User: The target is a bacterial SCP2 domain-containing protein.

Target sequence: MTAATRAPSAQAWADAFAEASNTDPEIQAHGKYFTCSYLLDATERSYVVEVQSGRVTNVAVDPGPLDVAYDFAIRASAETWRGFGEPVPAPMFHGIWAATFQRDMRLEGKVLVLMQNLRCITRQIELLRVVGAPV

Starting nanobody, numbered sequentially along the chain: QVQLQESGGGVVGPGGSLRLACAFSGRTSSIFLAAWFRQTPGEERDFVAAILWEDGFASYGDFVEGRFTITRDNAKNTVNLQMNFLKPEDTADYYCAAKPRLSATGDTDYWGQGTQVTVSS

Modelled complex:
């Protein structure tokens, strides 16, 4: 009846995000070298996204502290992430830089890896307008 | 703390160039990320460019289209924005910003006072 260990909506989000990313023409066109792992942290909910050559190979929901490994983290409040999930987001939510400098978004870890893949990561963040916020 | 001061703004014709500078003072060793934003009256600030302080790796807003270059000079504690092929729609107040590495949620990023760029025919 219920999911074994996680809320069905979180796993449904993880599956939808992977599908949206894996079928996105821009990521398919530009993602040849897009290989990394990263944490999407919304405070009360988190996901580790694993990407291999432009394909999301896994999205782990609420990974335990000892079972999480990633190159970098993008952390923000649920409220900030909900801004990215609006169908027509305010300009503040058109990319991570405005949120990083003008809201509570934080970039942690190997941020160089984030910046080297920024085109594809920005596109993944834009897909939140369709998939919904990772809250 | 860190204080930021922009300079280099002014009036230029379409197609012209300007170089903005942002001087950091105070405890600048904590700076991890620097950026330029711009704002027109009545609108929110738009992202222009960002640079990782240590690595010099840069990222740009889509409207830049290869016309601007952000650089930093660790020795002079400055971040610069070279703006080429300026268009009337680039007219705005330009602000530099800096983010320290160990900011917690809610910590204040550092912002300059702004420098006006006007592109008019």
């Amino acid at each position: 009846m219920t999911a074994a260990t996680r809320a069905p909506s979180a796993q449904a989000w993880a599956d939808a995000f992977a599908e949206a990313s894996n079928t996105d023409p821009e990521i398919q066109a530009h993602g040849k070298y897009f290989t990394c792992s990263y944490l999407l942290d919304a405070t009360e909910r988190s996901y580790v996204v694993e990407v291999q050559s432009g394909r999301v190979t896994n999205v782990a929901v609420d990974p335990g502290p000892l079972d999480v490994a990633y190159d970098f983290a993008i952390r923000a409040s649920a409220e900030t992430w909900r801004g990215f999930g609006e169908p027509v987001p305010a300009p503040m939510f058109h990319g991570i830089w405005a949120a990083t400098f003008q809201r509570d978004m934080r970039l942690e870890g190997k941020v160089l890896v984030l910046m080297q893949n920024l085109r594809c990561i920005t596109r993944q963040i834009e897909l939140l307008r369709v998939v919904g916020a990772p809250v | 703390q860190v204080q930021l001061q922009e300079s280099g703004g002014g009036v230029v014709g379409p197609g012209g160039s300007l170089r903005l500078a942002c001087a950091f003072s105070g405890r600048t060793s904590s700076i991890f990320l620097a950026a330029w934003f711009r704002q027109t009256p009545g609108e929110e600030r738009d992202f222009v460019a960002a640079i990782l302080w240590e690595d010099g790796f840069a990222s740009y807003g889509d409207f830049v289209e290869g016309r601007f270059t952000i650089t930093r000079d660790n020795a002079k504690n400055t971040v610069n924005l070279q703006m080429n092929f300026l268009k009337p729609e680039d007219t705005a107040d330009y602000y530099c910003a800096a983010k320290p590495r160990l900011s917690a949620t809610g910590d204040t990023d550092y912002w300059g006072q702004g420098t006006q760029v006007t592109v008019s025919s």

Advisor: All the structures and outcomes that follow are computed predictions, and none has been tested at the bench.

User: Following F57R in CDR2, how does the binder compare with the starting design, our first baseline?

Advisor: It is predicted to bind far worse. The binder's F57 lies against target L112, M115 and Q116, while arginine reaches only the last two. Elsewhere, binder E44 meets target M92 and binder D109 meets target F101, but binder D62 comes close to the like-charged target E126. Poorer cover of the hydrophobic L112 may contribute to the loss. The baseline stays.

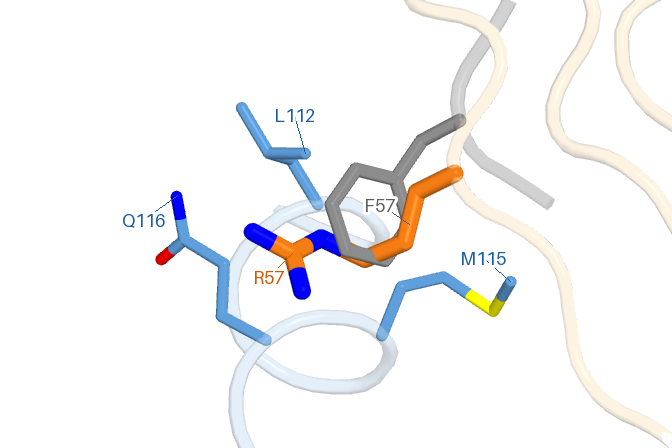
F57R beside target L112, M115 and Q116, with the old side chain in gray, the new one in orange and target residues in blue. Only one of the repeated predictions is pictured each time, with dashes for its possible hydrogen bonds; the text follows the consensus of the predictions, so the two can differ.

User: Evaluate the effect of S59K, also in CDR2, on affinity.

Advisor: Predicted affinity falls sharply. The binder's small S59 sits against target W97 and hydrogen-bonds to it. Lysine gives up both interactions and reaches target M115 and L118 instead, although binder F37 gains contact with W97. A long, charged side chain probably suits these nonpolar neighbors poorly, and serine is retained.

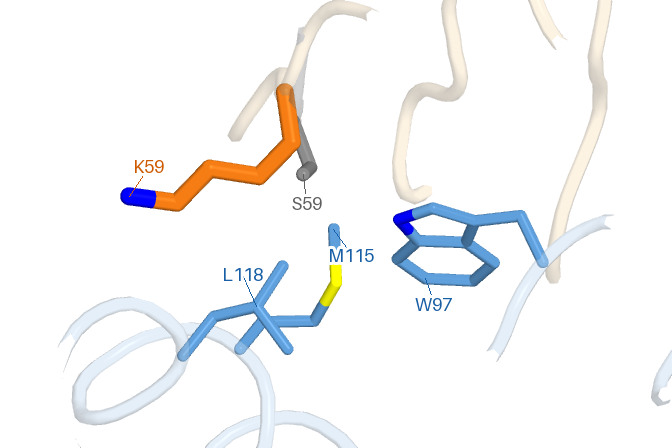
S59K with target W97, M115 and L118.

User: With the variant combining D55Y, F57Y, A58S and T105K, does the binder become less sticky?

Advisor: Yes, it is modelled as less sticky, so the baseline holds. In CDR2, D55 rests on target L112, which Y55 only grazes. Y57 keeps the phenylalanine's contacts with target L112, M115 and Q116, and position 58 just brushes M115 either way. CDR3 position 105 stays out of regular contact. The looser fit at 55 is a possible cause, but the four substitutions are not separated.

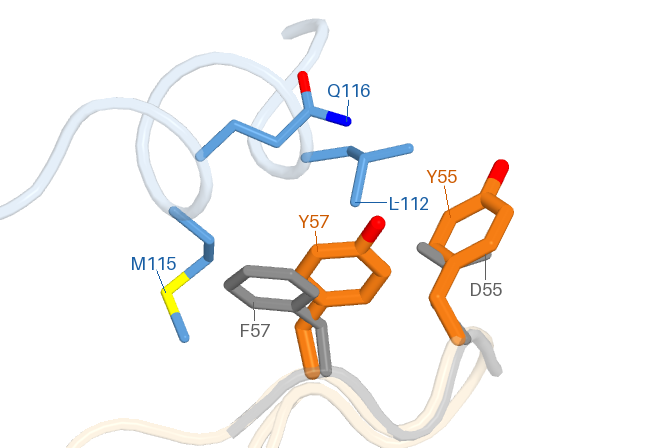
F57Y and D55Y with target L112, M115 and Q116.

User: Statement: L33A, L52T, A58L and S59G together would impair recognition of the target. True?

Advisor: True, predicted recognition is severely impaired, and the variant is dropped. It cannot be placed reliably on the target, so its contacts are unknown. In the baseline, binder L33 in CDR1 and S59 both touch target W97, while binder L52 nestles against target V111, L112 and M115. Shrinking all three plausibly removes too much contact surface, though the larger residue at 58 could also matter.

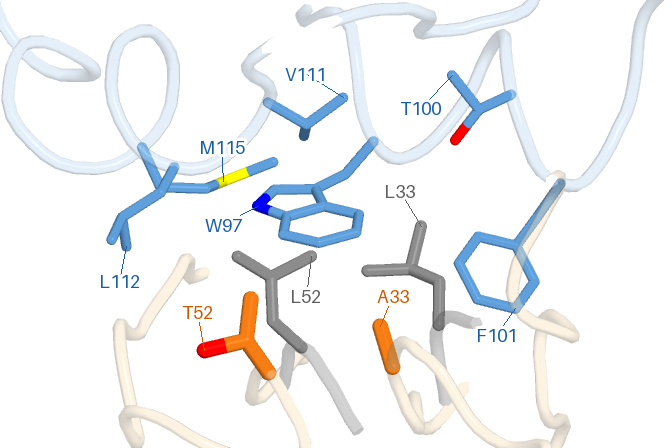
L52T and L33A with target W97, T100, F101, V111, L112 and M115.

User: After L33I, K99H and T105R, how does binding compare with the baseline?

Advisor: It is expected to be worse. The binder's I33 keeps target W97 and adds F101. In CDR3, H99 still touches target T100 and F101 and adds R106, but lacks the lysine's hydrogen bond to the T100 backbone. Binder R105 finds no lasting partner. Binder D109 gains contact with F101 and a salt bridge to target R106, while binder S59 loses its hydrogen bond to W97. The two lost bonds may outweigh the gains, and nothing is carried forward.

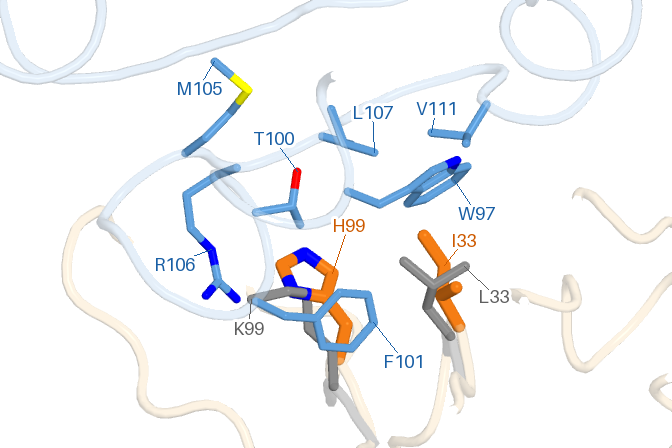
K99H and L33I with target residues including W97, T100, F101 and R106.

User: What effect does T105Q alone have on affinity?

Advisor: There is no discernible effect on computed affinity. Neither threonine nor glutamine at this CDR3 position engages the target consistently, which probably explains the tolerance. The baseline keeps T105.

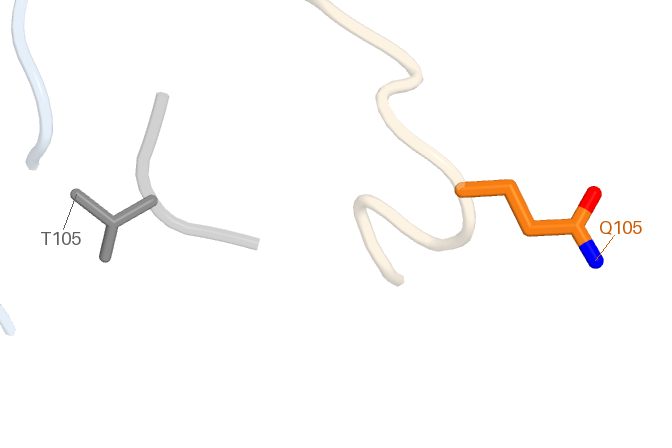
T105Q, with the old binder laid onto the new pose and no target residue near enough to draw.

User: Do L52F, S103Q and A104G make the binder less sticky?

Advisor: Yes, much less sticky in the prediction. The binder's L52 touches target V111, L112 and M115, whereas phenylalanine misses V111. Binder S59 also stops resting against target W97, though binder D109 picks up target F101. CDR3 positions 103 and 104 make no stable contact before or after. Suspicion therefore falls on the rigid ring fitting less well than a branched leucine, although that substitution is not isolated. The baseline is unchanged.

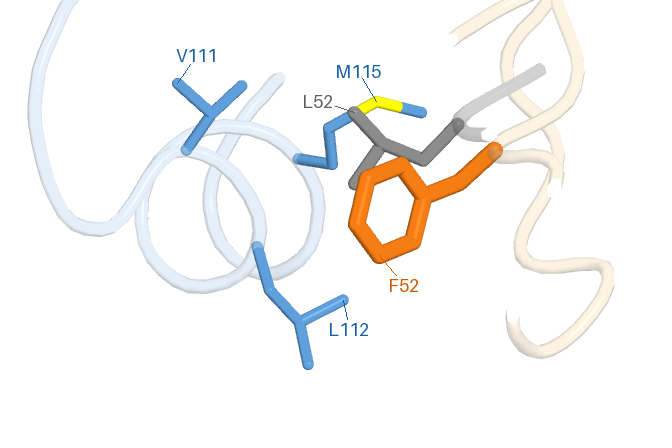
L52F with target V111, L112 and M115.

User: Is it true that L33I, A104D and T105W together would impair recognition?

Advisor: True, recognition is predicted to suffer, so these are set aside. Binder I33 again adds target F101 to its W97 contact, while binder S59 no longer lies against W97. In CDR3, D104 stays clear and W105 only skims target R106. Both variants containing L33I disturb S59, which hints that branching close to the backbone alters the local fit, but other substitutions accompany it each time.

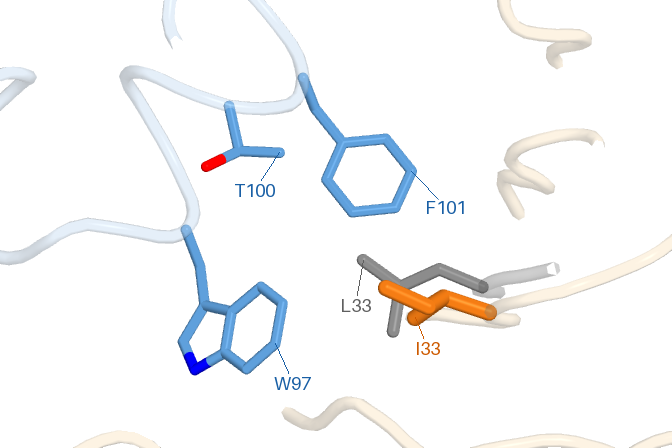
L33I with target W97, T100 and F101.

User: Following F32Q in CDR1, how does the binder compare with the baseline?

Advisor: It is predicted to bind better. The binder's F32 leans on target V111, whereas glutamine hydrogen-bonds to the backbone of target L107, in a strand. An amide can pair with exposed backbone in a way a phenyl ring cannot. That seems to be worth more than the V111 contact and the one also lost between binder R45 and target Q102. F32Q joins the baseline.

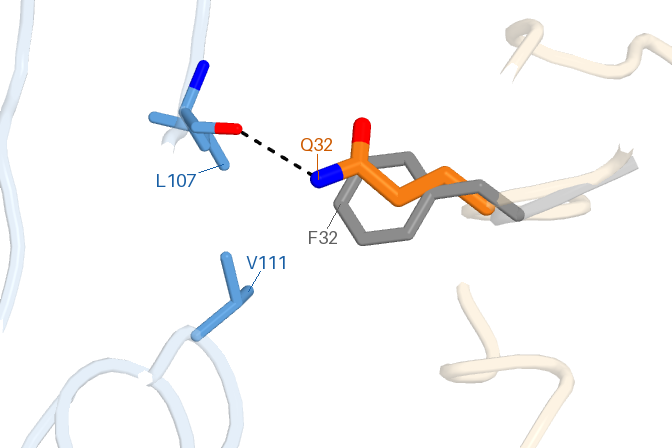
F32Q with target L107 and V111.

User: Evaluate the combined effect of L52V, S59I, A97F and D107K on affinity.

Advisor: Modelled affinity drops greatly, and the F32Q baseline stands. No trustworthy bound arrangement emerges, so only the old contacts offer clues. Valine shortens the binder's reach toward target V111, L112 and M115, and isoleucine removes the hydroxyl beside target W97. Phenylalanine may crowd the spot where the binder's small A97 meets target F101. D107K reverses a CDR3 charge that has no regular target partner. The blame cannot be assigned to any one of them.

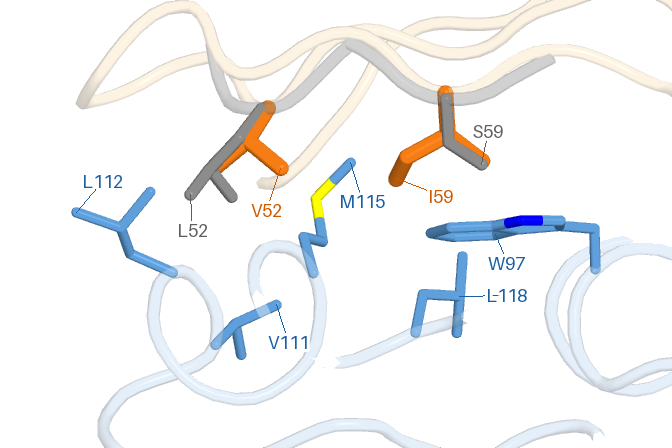
S59I and L52V, laid onto the earlier design's pose, with target W97, V111, L112, M115 and L118.

User: With F57R added to this baseline, does the binder become less sticky?

Advisor: Yes, it is expected to be far less sticky. As before, arginine holds on to target M115 and Q116 but lets go of L112. Binder R45 regains target Q102, apparently without making up the difference. The variant is not kept.

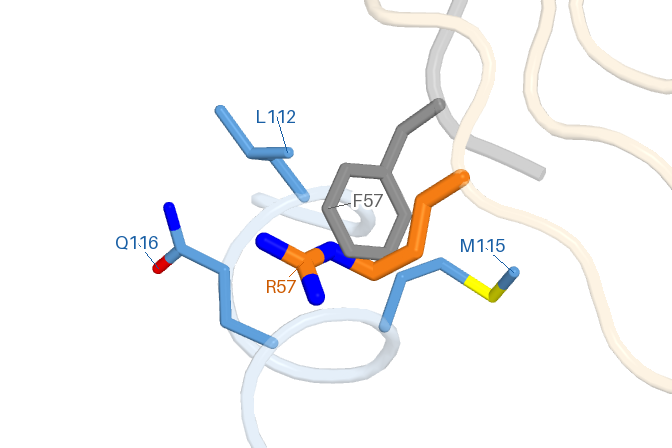
F57R with target L112, M115 and Q116.

User: Statement: combining A50V, F57R and D109T would impair recognition. True?

Advisor: Not true; predicted recognition improves. In CDR2, A50 touches only target W97, while the larger valine spans W97 and F101. In CDR3, T109 keeps the aspartate's contact with F101 and adds a hydrogen bond to its backbone. Binder R57 now reaches target L112 as well as M115 and Q116, just as phenylalanine does. Binder F37 gains target Q102, and binder S59 slips off W97.

Since F57R alone fares badly twice, the gain probably comes from A50V, D109T or both, which may also seat the binder so that arginine fits. All three enter the baseline.

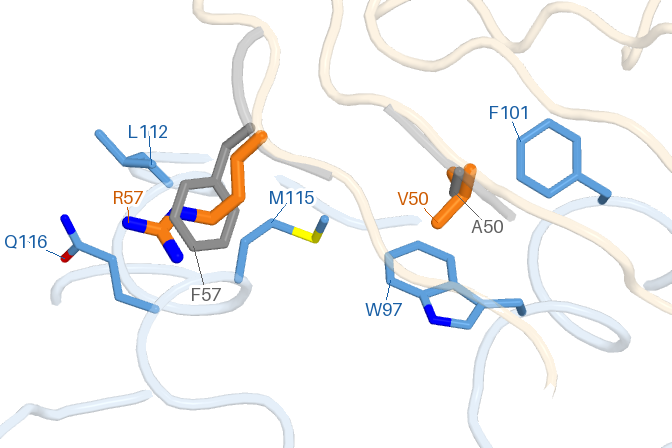
F57R and A50V with target W97, F101, L112, M115 and Q116.

User: Following P100V, A104S, G106R and D107Y in CDR3, how does binding compare?

Advisor: It is computed to be better than the baseline. The binder's D107 only grazes target R106, but tyrosine lies against both R106 and E108, its broad ring offering a surface for their long side chains. Binder S104 now brushes target E108, while binder L102 loses its contact there. Binder positions 100 and 106 have no steady partner in either design. D107Y is the likeliest contributor, though it is not tried alone, and all four are carried forward.

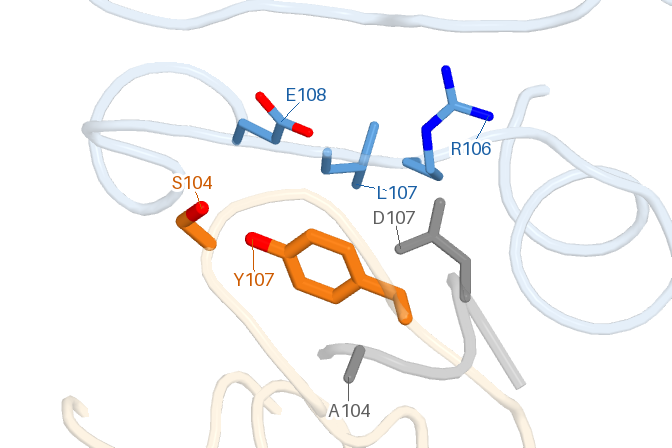
D107Y and A104S with target R106, L107 and E108.

User: How does S104W affect affinity?

Advisor: Predicted affinity is about the same. The serine's light touch on target E108 disappears, and tryptophan makes no lasting contact of its own, so its bulk seems to go unused. S104 stays.

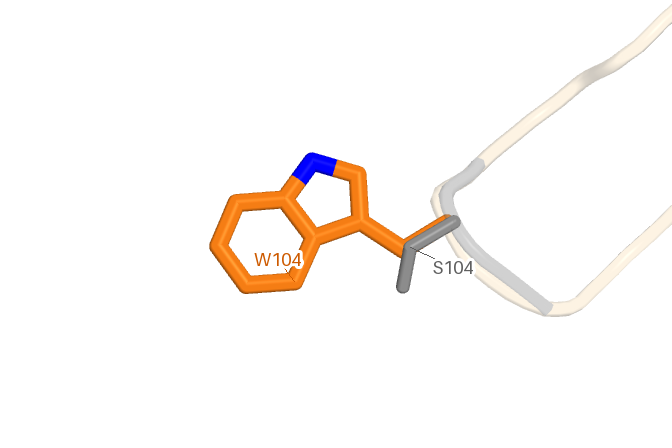
S104W, with no target residue close enough to draw.

User: With the S104R variant, does the binder become less sticky?

Advisor: No, it is modelled as about equally sticky. Like serine, arginine merely brushes target E108, and no salt bridge appears despite their opposite charges. The baseline remains as it is.

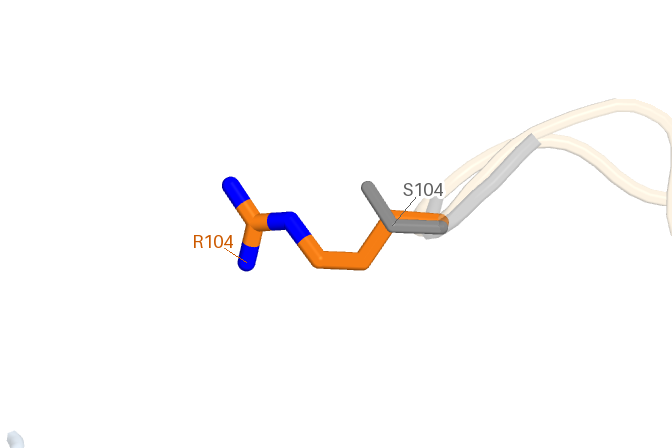
S104R, with no target residue within drawing range.

User: Which design comes out best, and what does this target want from a binder?

Advisor: The best carries F32Q, A50V, F57R, P100V, A104S, G106R, D107Y and D109T. It is predicted to bind far better than the start, with a confidently modelled interface.

Final sequence: QVQLQESGGGVVGPGGSLRLACAFSGRTSSIQLAAWFRQTPGEERDFVAVILWEDGRASYGDFVEGRFTITRDNAKNTVNLQMNFLKPEDTADYYCAAKVRLSSTRYTTYWGQGTQVTVSS

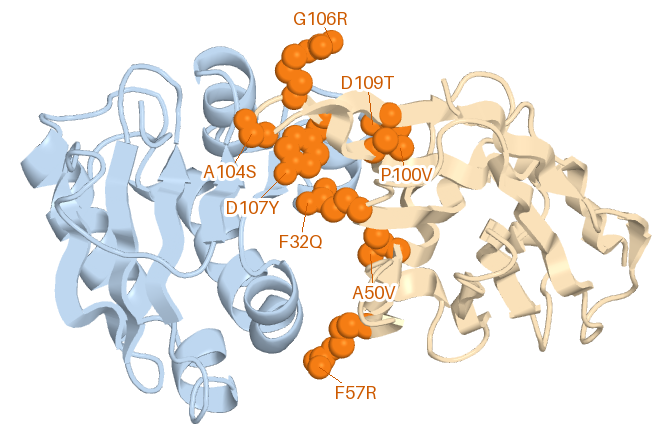
The whole final complex, with the target in pale blue, the binder in pale orange and side chains that differ from the start as orange spheres.

The predictions favor a close hydrophobic fit around target W97 and F101. The binder supplies it with aliphatic L33 and V50, small A35 and A97, and the framework aromatics F37, F47 and W111. On the helical patch formed by target V111, L112, M115 and Q116, they favor binder leucine at 52, with residues at 55 and 57 that keep L112 covered. Arginine at 57 manages that only in the designs containing V50 and T109.

Around this core, the favored designs hydrogen-bond to the target's backbone, with binder Q32, K99 and T109 reaching target L107, T100 and F101 respectively. The best also places a binder tyrosine at 107 against target R106 and E108.

The predictions argue against lysine at binder position 59 and against F57R alone. Less certainly, because these substitutions come in groups, they also argue against replacing binder L33, L52 or K99. Single substitutions at binder positions 104 and 105, which hardly meet the target, bring little predicted change.